# Changes to a nanobody directed at an Ead/Ea22-like protein

The target was an Ead/Ea22-like family protein from Enterobacteriaceae.

Target sequence: MSMMDFAETKKAIDAITTDWSIRGPYHEDDGKYYALLRGEWVGGGYAGKRKALDAILEKLTSEAAQ

Starting nanobody, numbered sequentially along the chain: EVQLVESGGGVVQPGGSLRLSCAASGFIFSNDSMYWYRQAAGIERELIASIIIRDVTLYADSVKGRFTISRDNSENTMYLQMNSLRAEDTGLYYCVKRKVYNPYSDLSNGVWGQGTLVTVSS

Here is the predicted structure of the unmutated complex.
């Protein structure tokens, strides 16, 4: 479980880039949320906004590690 | 091989301060994600602070405003400044290094130190 709240994670992402968004929930897809980073989907559907947001931060740090 | 060794734990009274150190041997680049976790008896390890790319920091609500994570890449050392300590801060404190940010990882993900004990009691 993540101990970091949504607002803290959002603040961290915004310090790196503002070109991201969370879409959803989509009732037709079992209430899933989706993450976009620079116009590209990150992962699949997520059960919650926090998990979608964490996926963005994971992707950003993964890119920096390359 | 990267190894992490924590130090600076001890016994303090409520309201006191401690500064923990996490010394790395081997090699750490400034872009690695680093973390402090803590574990009290009978409780799962909890992530309390992270420092990631561009020295961006994240804190759990339980420590926000009281704890400060930092690092000095020239000394290969990360720090946790703990102020306004409370009894509930008692526990074993671990430093962790990962290549990418992952707040959900189990204990097998990353390089872990062996921990330093912090006891906050009257």
């Amino acid at each position: 479980m993540s101990m970091m709240d949504f607002a803290e994670t959002k603040k961290a992402i915004d310090a790196i880039t503002t070109d991201w968004s969370i879409r959803g929930p989509y009732h037709e897809d079992d209430g899933k949320y989706y993450a976009l980073l620079r116009g590209e989907w990150v992962g699949g559907g997520y059960a919650g906004k926090r998990k979608a947001l964490d996926a963005i931060l994971e992707k950003l740090t993964s890119e920096a590690a390359q | 091989e990267v190894q992490l060794v924590e130090s600076g734990g001890g016994v303090v009274q409520p309201g006191g301060s401690l500064r923990l150190s996490c010394a790395a041997s081997g090699f750490i680049f400034s872009n690695d994600s680093m973390y402090w976790y803590r574990q009290a008896a009978g409780i799962e390890r909890e992530l309390i602070a992270s420092i990631i790319i561009r020295d961006v920091t994240l804190y759990a609500d339980s420590v926000k405003g009281r704890f400060t994570i930092s690092r000095d890449n020239s000394e290969n050392t990360m720090y946790l400044q703990m102020n306004s300590l409370r009894a509930e801060d008692t526990g074993l404190y671990y430093c962790v290094k990962r290549k990418v940010y992952n707040p959900y990882s189990d204990l097998s993900n990353g390089v872990w130190g062996q921990g330093t004990l912090v006891t906050v009691s009257s």

All structures and binding effects described here came from computation rather than measurement.

## 1. p.Val56Ile and p.Asn102Ser

The first candidate combined p.Val56Ile in CDR2 with p.Asn102Ser in CDR3, and predicted binding was greatly improved over the starting nanobody. Val56 had rested against Ala12 and Ala15 on a target helix; isoleucine, one carbon larger, kept both and reached Ile16 as well. Position 102 made no persistent contact in either form.

Elsewhere, the binder's Leu47 met target Met3, its Arg54 met target Ile16, and its Pro103 gained a main-chain hydrogen bond with Met3. Binder Ile53, Leu58 and Ala60 lost contact with target Thr61, Leu57 and Met3, respectively. Fuller coverage of the nonpolar helix face was a plausible source of the gain, although the two changes were not separated. This candidate became the incumbent.

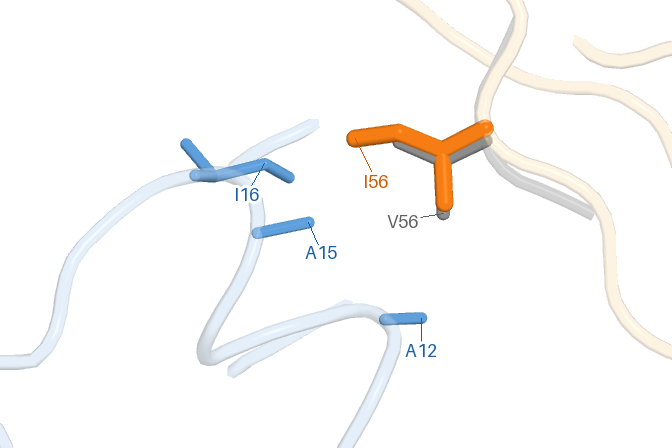
The p.Val56Ile change beside target Ala12, Ala15 and Ile16, with the old side chain in gray, the new one in orange and target residues in blue. Only one of the repeated predictions is pictured each time, with dashes for its possible hydrogen bonds; the text counts only contacts that most of the models share.

## 2. p.Ile56Leu

With p.Ile56Leu, predicted affinity fell sharply. Ile56 had spanned target Ala12, Ala15 and Ile16, whereas the leucine variant could not be placed reliably on the target. The two side chains are isomers that branch at different carbons, which suggested that shape mattered here beyond hydrophobicity. The incumbent was kept.

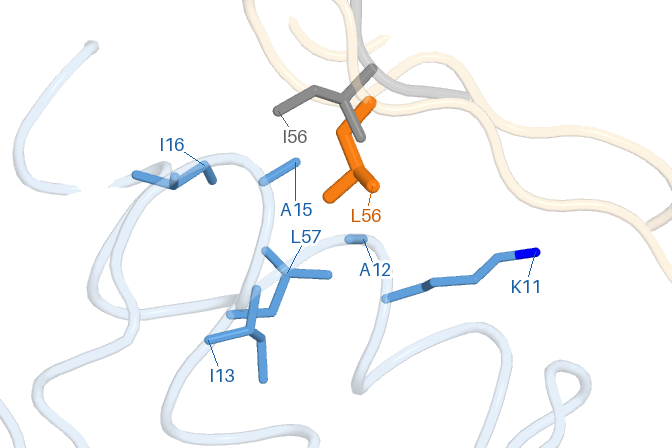
The p.Ile56Leu variant laid onto the incumbent's pose, near target Ala12, Ala15 and Ile16.

## 3. p.Ser33Lys

The CDR1 change p.Ser33Lys was predicted to be strongly deleterious and was dropped. Ser33 had only grazed target Thr61, and with lysine no dependable binding mode emerged. A long, charged side chain may have been hard to accommodate so near the target helix.

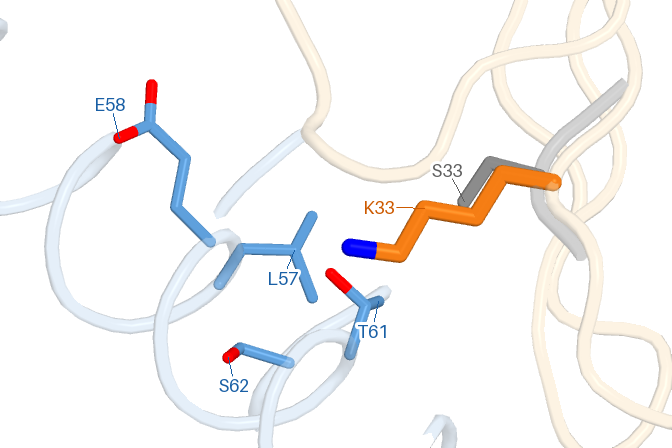
The p.Ser33Lys variant superposed on the incumbent's pose, with target Leu57, Glu58, Thr61 and Ser62.

## 4. p.Ser33Asp and p.Tyr101Asn

Pairing p.Ser33Asp with p.Tyr101Asn gave a candidate far inferior by the score, so the incumbent stood. Ser33 had lain at the edge of target Thr61, while Tyr101 in CDR3 had packed against target Leu57 and Thr61 and formed a backbone hydrogen bond to the latter. The new complex was too uncertain to interpret. Removing the aromatic ring, adding a charge beside the helix, or both could have been responsible.

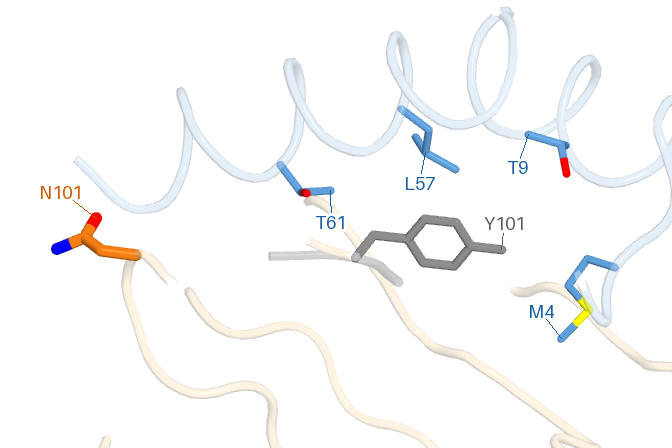
The p.Tyr101Asn change overlaid on the incumbent's pose, near target Met4, Leu57 and Thr61.

## 5. p.Ser50Thr and p.Ile56Val

Predicted binding was greatly reduced by p.Ser50Thr together with p.Ile56Val, both in CDR2, and neither was kept. Ser50 had brushed target Met4, and Ile56 had covered target Ala12, Ala15 and Ile16; the variant had no trustworthy placement. Valine presumably gave up the reach to Ile16, but the extra methyl group of threonine might also have crowded Met4.

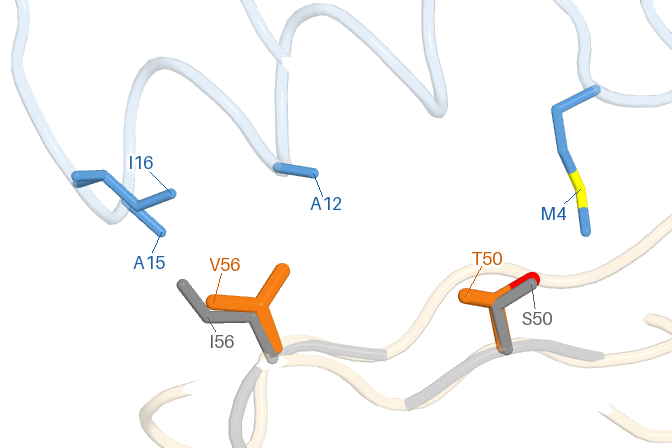
The p.Ile56Val and p.Ser50Thr changes laid onto the incumbent's pose, with target Met4, Ala12, Ala15 and Ile16.

## 6. p.Phe29Ser

With p.Phe29Ser in CDR1, predicted affinity rose sharply. Neither side chain at position 29 touched the target consistently, so the effect appeared indirect. Nearby binder Asn31 now lay against target Ala64 and hydrogen-bonded to its backbone. Target Thr61 regained contact with binder Ile53 while losing Ile52, and a salt bridge from binder Lys64 to target Asp5 disappeared.

Removing the bulky ring may have let CDR1 settle against the end of the target's C-terminal helix. This candidate became the incumbent, carrying Ser29, Ile56 and Ser102.

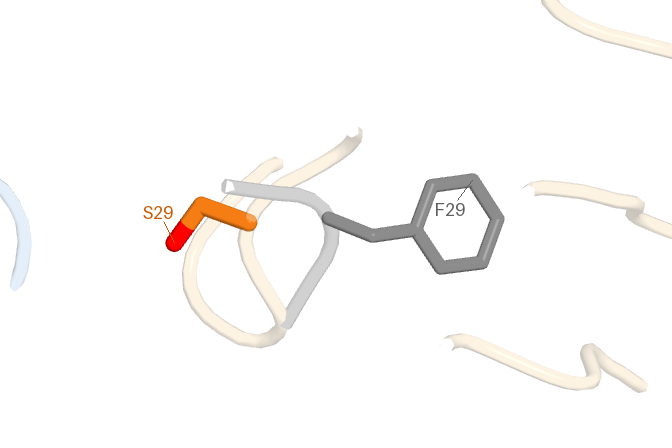
The p.Phe29Ser change, with no target residue close enough to be drawn.

## 7. p.Leu58Ile

The predicted effect of p.Leu58Ile in CDR2 was negative. Isoleucine touched the same target residues as leucine: Met4, Glu8 and Ala12. Binder Lys64 gained packing against Glu8, but target Met3 lost both its contact with binder Leu47 and its main-chain hydrogen bond to binder Pro103. Moving the branch point perhaps disturbed the seating of the target's N-terminal segment. Leu58 was retained.

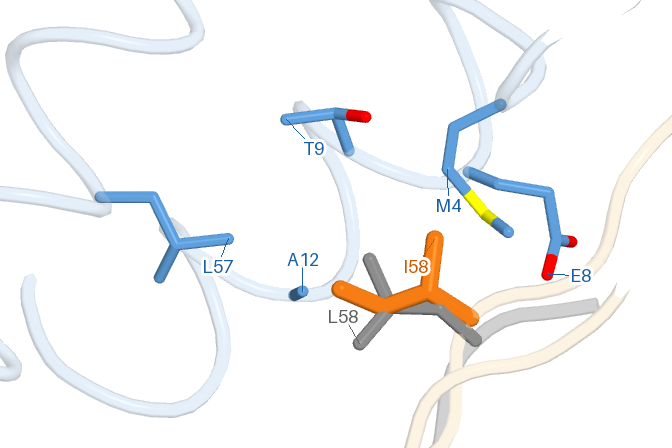
The p.Leu58Ile change among target Met4, Glu8, Thr9, Ala12 and Leu57.

## 8. p.Ser33Leu

The candidate bearing p.Ser33Leu was far inferior to the incumbent by the score and was set aside. Serine's light touch on target Thr61 gave way to a complex with no well-defined arrangement. Since neutral leucine and charged lysine had each been costly alone, limited room was a likelier explanation than charge.

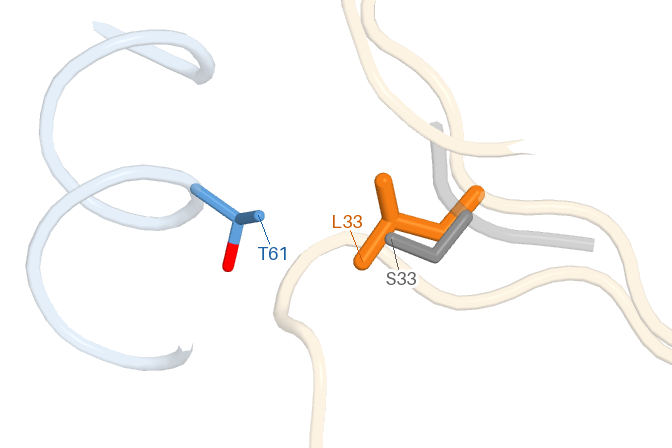
The p.Ser33Leu change next to target Thr61.

## 9. p.Arg54Tyr and p.Tyr101Asp

Together, p.Arg54Tyr and p.Tyr101Asp were predicted to be highly deleterious, and the incumbent remained. Arg54 in CDR2 had only skimmed target Ala15 and Ile16, whereas Tyr101 had sat against target Leu57 and Thr61. No reliable pose was found for the variant. Aspartate would replace a broad ring with a short acid near target Glu58, an unpromising exchange, though the new tyrosine at 54 could have contributed too.

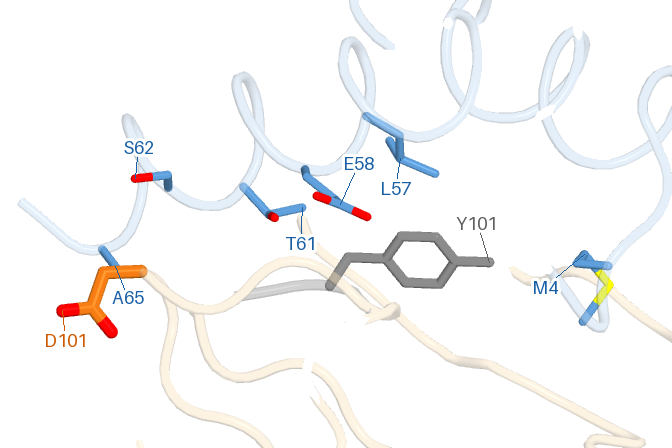
The p.Tyr101Asp change superposed on the incumbent's pose, near target Leu57, Glu58 and Thr61.

## 10. p.Tyr104Phe

Predicted binding was reduced by p.Tyr104Phe in CDR3. Tyr104 had packed against target Met1 and Ser2 and hydrogen-bonded to target Asp54. Phenylalanine, lacking the hydroxyl, kept only a glancing contact with Asp54. The hydrogen bond therefore seemed also to hold the ring against the target's N-terminus. Tyrosine stayed.

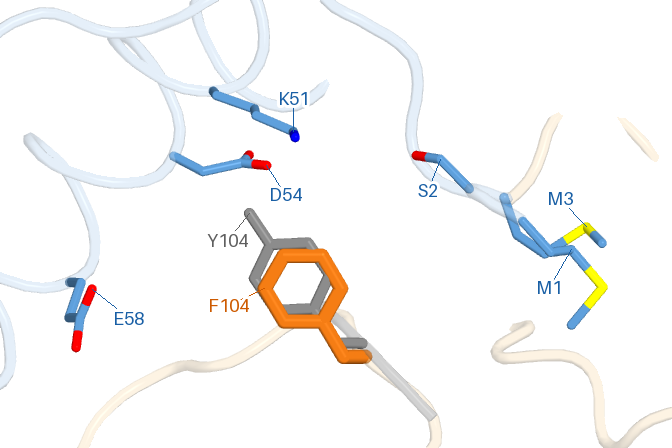
The p.Tyr104Phe change with target Met1, Ser2 and Asp54.

## 11. p.Ile56Leu and p.Val100Asp

Combining p.Ile56Leu with p.Val100Asp had a strongly negative predicted effect, and neither was carried forward. Leu56 kept target Ala15 and Ile16 but lost Ala12. In CDR3, Val100 had contacted target Glu58 and Ser62; aspartate instead met Thr61 and Ser62, and binder Ile52 also picked up Thr61. Repulsion from Glu58 may have added to the poorer fit of leucine, which had already been costly alone in candidate 2.

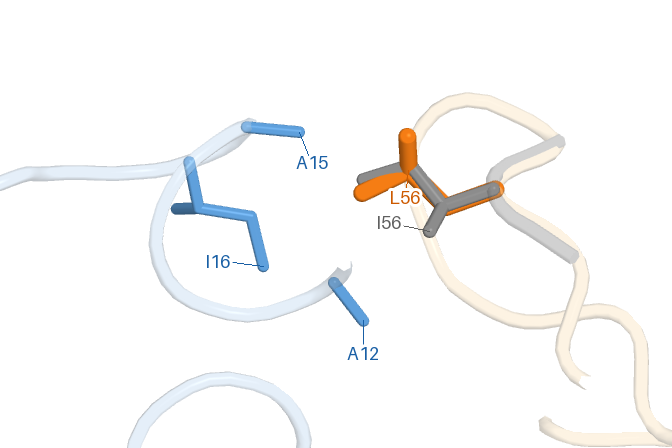
The p.Ile56Leu change against target Ala12, Ala15 and Ile16.

## 12. p.Ile52Leu and p.Leu58Ala

When p.Ile52Leu and p.Leu58Ala were introduced in CDR2, predicted affinity fell steeply, leaving the incumbent in place. Ile52 had contacted target Leu57, and Leu58 had lain across target Met4, Glu8 and Ala12. The variant's position on the target was unresolved. Alanine probably left a hollow in the nonpolar interface, but its effect could not be separated from the reshaping at 52.

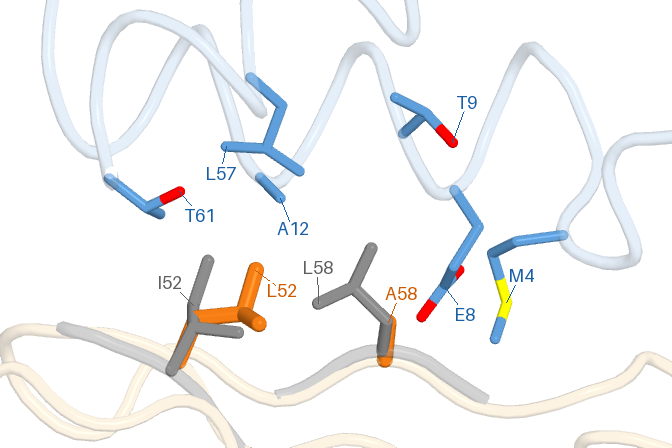
The p.Leu58Ala and p.Ile52Leu changes overlaid on the incumbent's pose, with target Met4, Glu8, Ala12 and Leu57.

## 13. p.Ile52Val and p.Tyr101Met

A candidate with p.Ile52Val and p.Tyr101Met proved far inferior by the score and was discarded. Both original residues had leaned on target Leu57, with Tyr101 also covering Thr61, and their replacements yielded no convincing complex. Valine and methionine are both nonpolar, so the loss of volume or of the flat ring around Leu57 was a reasonable explanation.

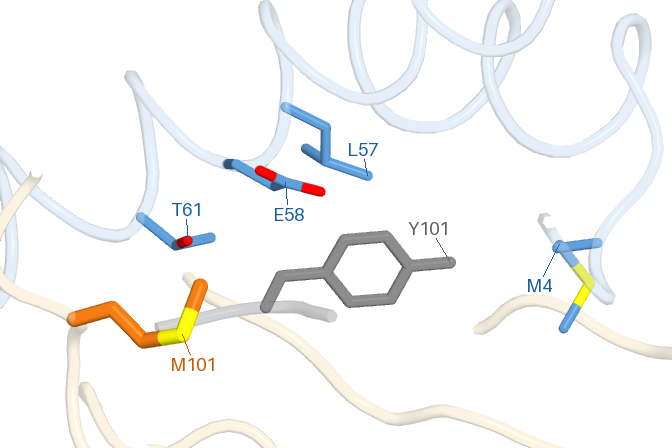
The p.Tyr101Met change laid onto the incumbent's pose, beside target Met4, Leu57, Glu58 and Thr61.

## 14. p.Pro103Leu and p.Ser105Phe

The CDR3 changes p.Pro103Leu and p.Ser105Phe greatly reduced predicted binding and were not adopted. Pro103 had contacted target Asp54 and shared a main-chain hydrogen bond with target Met3; leucine touched Ser2, Met4 and Asp54 but lacked that bond. Position 105 traded a marginal contact with target Met3 for one with Met1.

Binder Leu47, Ile53 and Tyr104 also lost their packing on target Met3, Thr61 and Met1, respectively. Proline's rigidity may have organized the loop, although the added phenylalanine could equally have displaced it.

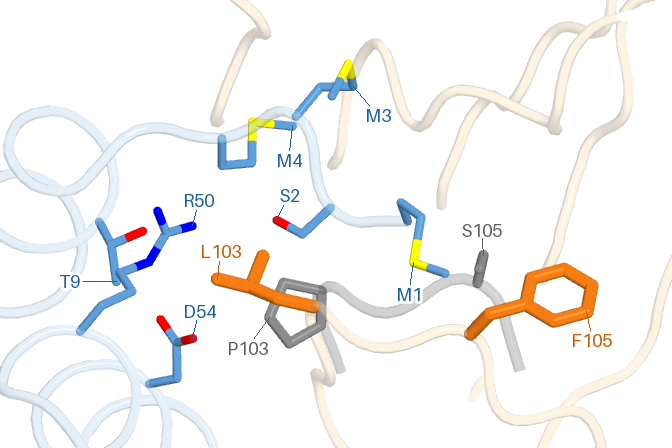
The p.Pro103Leu and p.Ser105Phe changes near target Met1, Ser2, Met3, Met4 and Asp54.

## 15. p.Ser29Phe and p.Ile56Val

The reversions p.Ser29Phe and p.Ile56Val were jointly predicted to be strongly deleterious, so the incumbent held. Position 29 still made no lasting contact, while valine kept target Ala12 and Ala15 but lost Ile16. This agreed with candidates 1 and 6, though the contacts did not explain any share due to position 29.

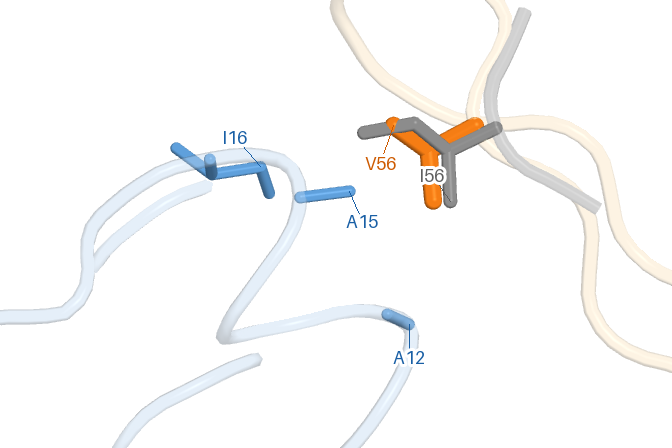
The p.Ile56Val change beside target Ala12, Ala15 and Ile16.

## 16. p.Tyr104Ala

Predicted affinity fell greatly with p.Tyr104Ala, which was not kept. Alanine retained none of tyrosine's contacts with target Met1, Ser2 and Asp54, and the main-chain bond between binder Pro103 and target Met3 also went. The penalty exceeded that of phenylalanine, suggesting that the ring contributed as well as the hydroxyl.

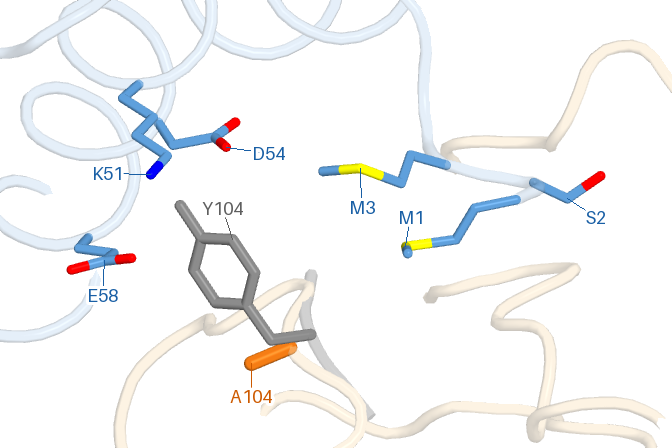
The p.Tyr104Ala change with target Met1, Ser2, Met3 and Asp54.

## The final design and what the target favored

The best design was candidate 6, which carried p.Phe29Ser, p.Val56Ile and p.Asn102Ser. Its interface was modelled with confidence, and its predicted binding was greatly improved over the start.

Final sequence: EVQLVESGGGVVQPGGSLRLSCAASGFISSNDSMYWYRQAAGIERELIASIIIRDITLYADSVKGRFTISRDNSENTMYLQMNSLRAEDTGLYYCVKRKVYSPYSDLSNGVWGQGTLVTVSS

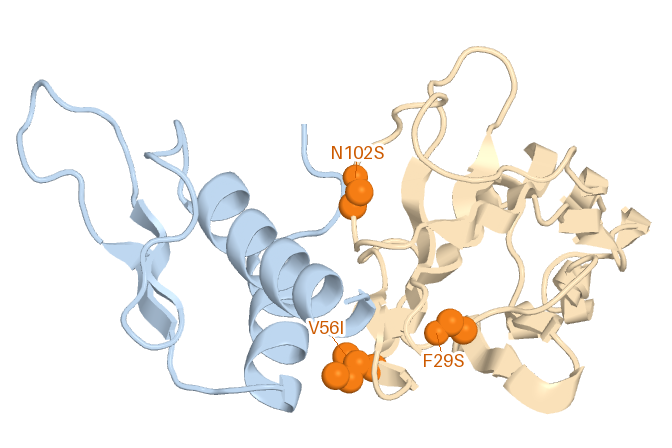
The whole final complex, with the target in pale blue, the binder in pale orange and side chains that differ from the start as orange spheres.

The predictions favored closely fitted aliphatic side chains in CDR2: isoleucine at 56 across target Ala12, Ala15 and Ile16, and leucine at 58 over target Met4, Glu8 and Ala12, alongside Ile52 and Ile53. In CDR3 they favored tyrosine at 104, bonded to target Asp54. Binder Val100, Tyr101 and Pro103 also carried the interface, although, like Ile52, they were only changed in pairs. Framework Leu47 covered target Met3 and Met4, and framework Lys64 formed a salt bridge with target Glu8; neither was varied. In CDR1, serine was preferred at 33, and also at 29, away from the target.

The predictions argued against bulk at 33, swapping the leucine and isoleucine isomers at 56 or 58, and trimming Tyr104. On the weaker evidence of paired changes, they also disfavored acidic residues near target Glu58 and the loss of the ring at 101 or the proline at 103.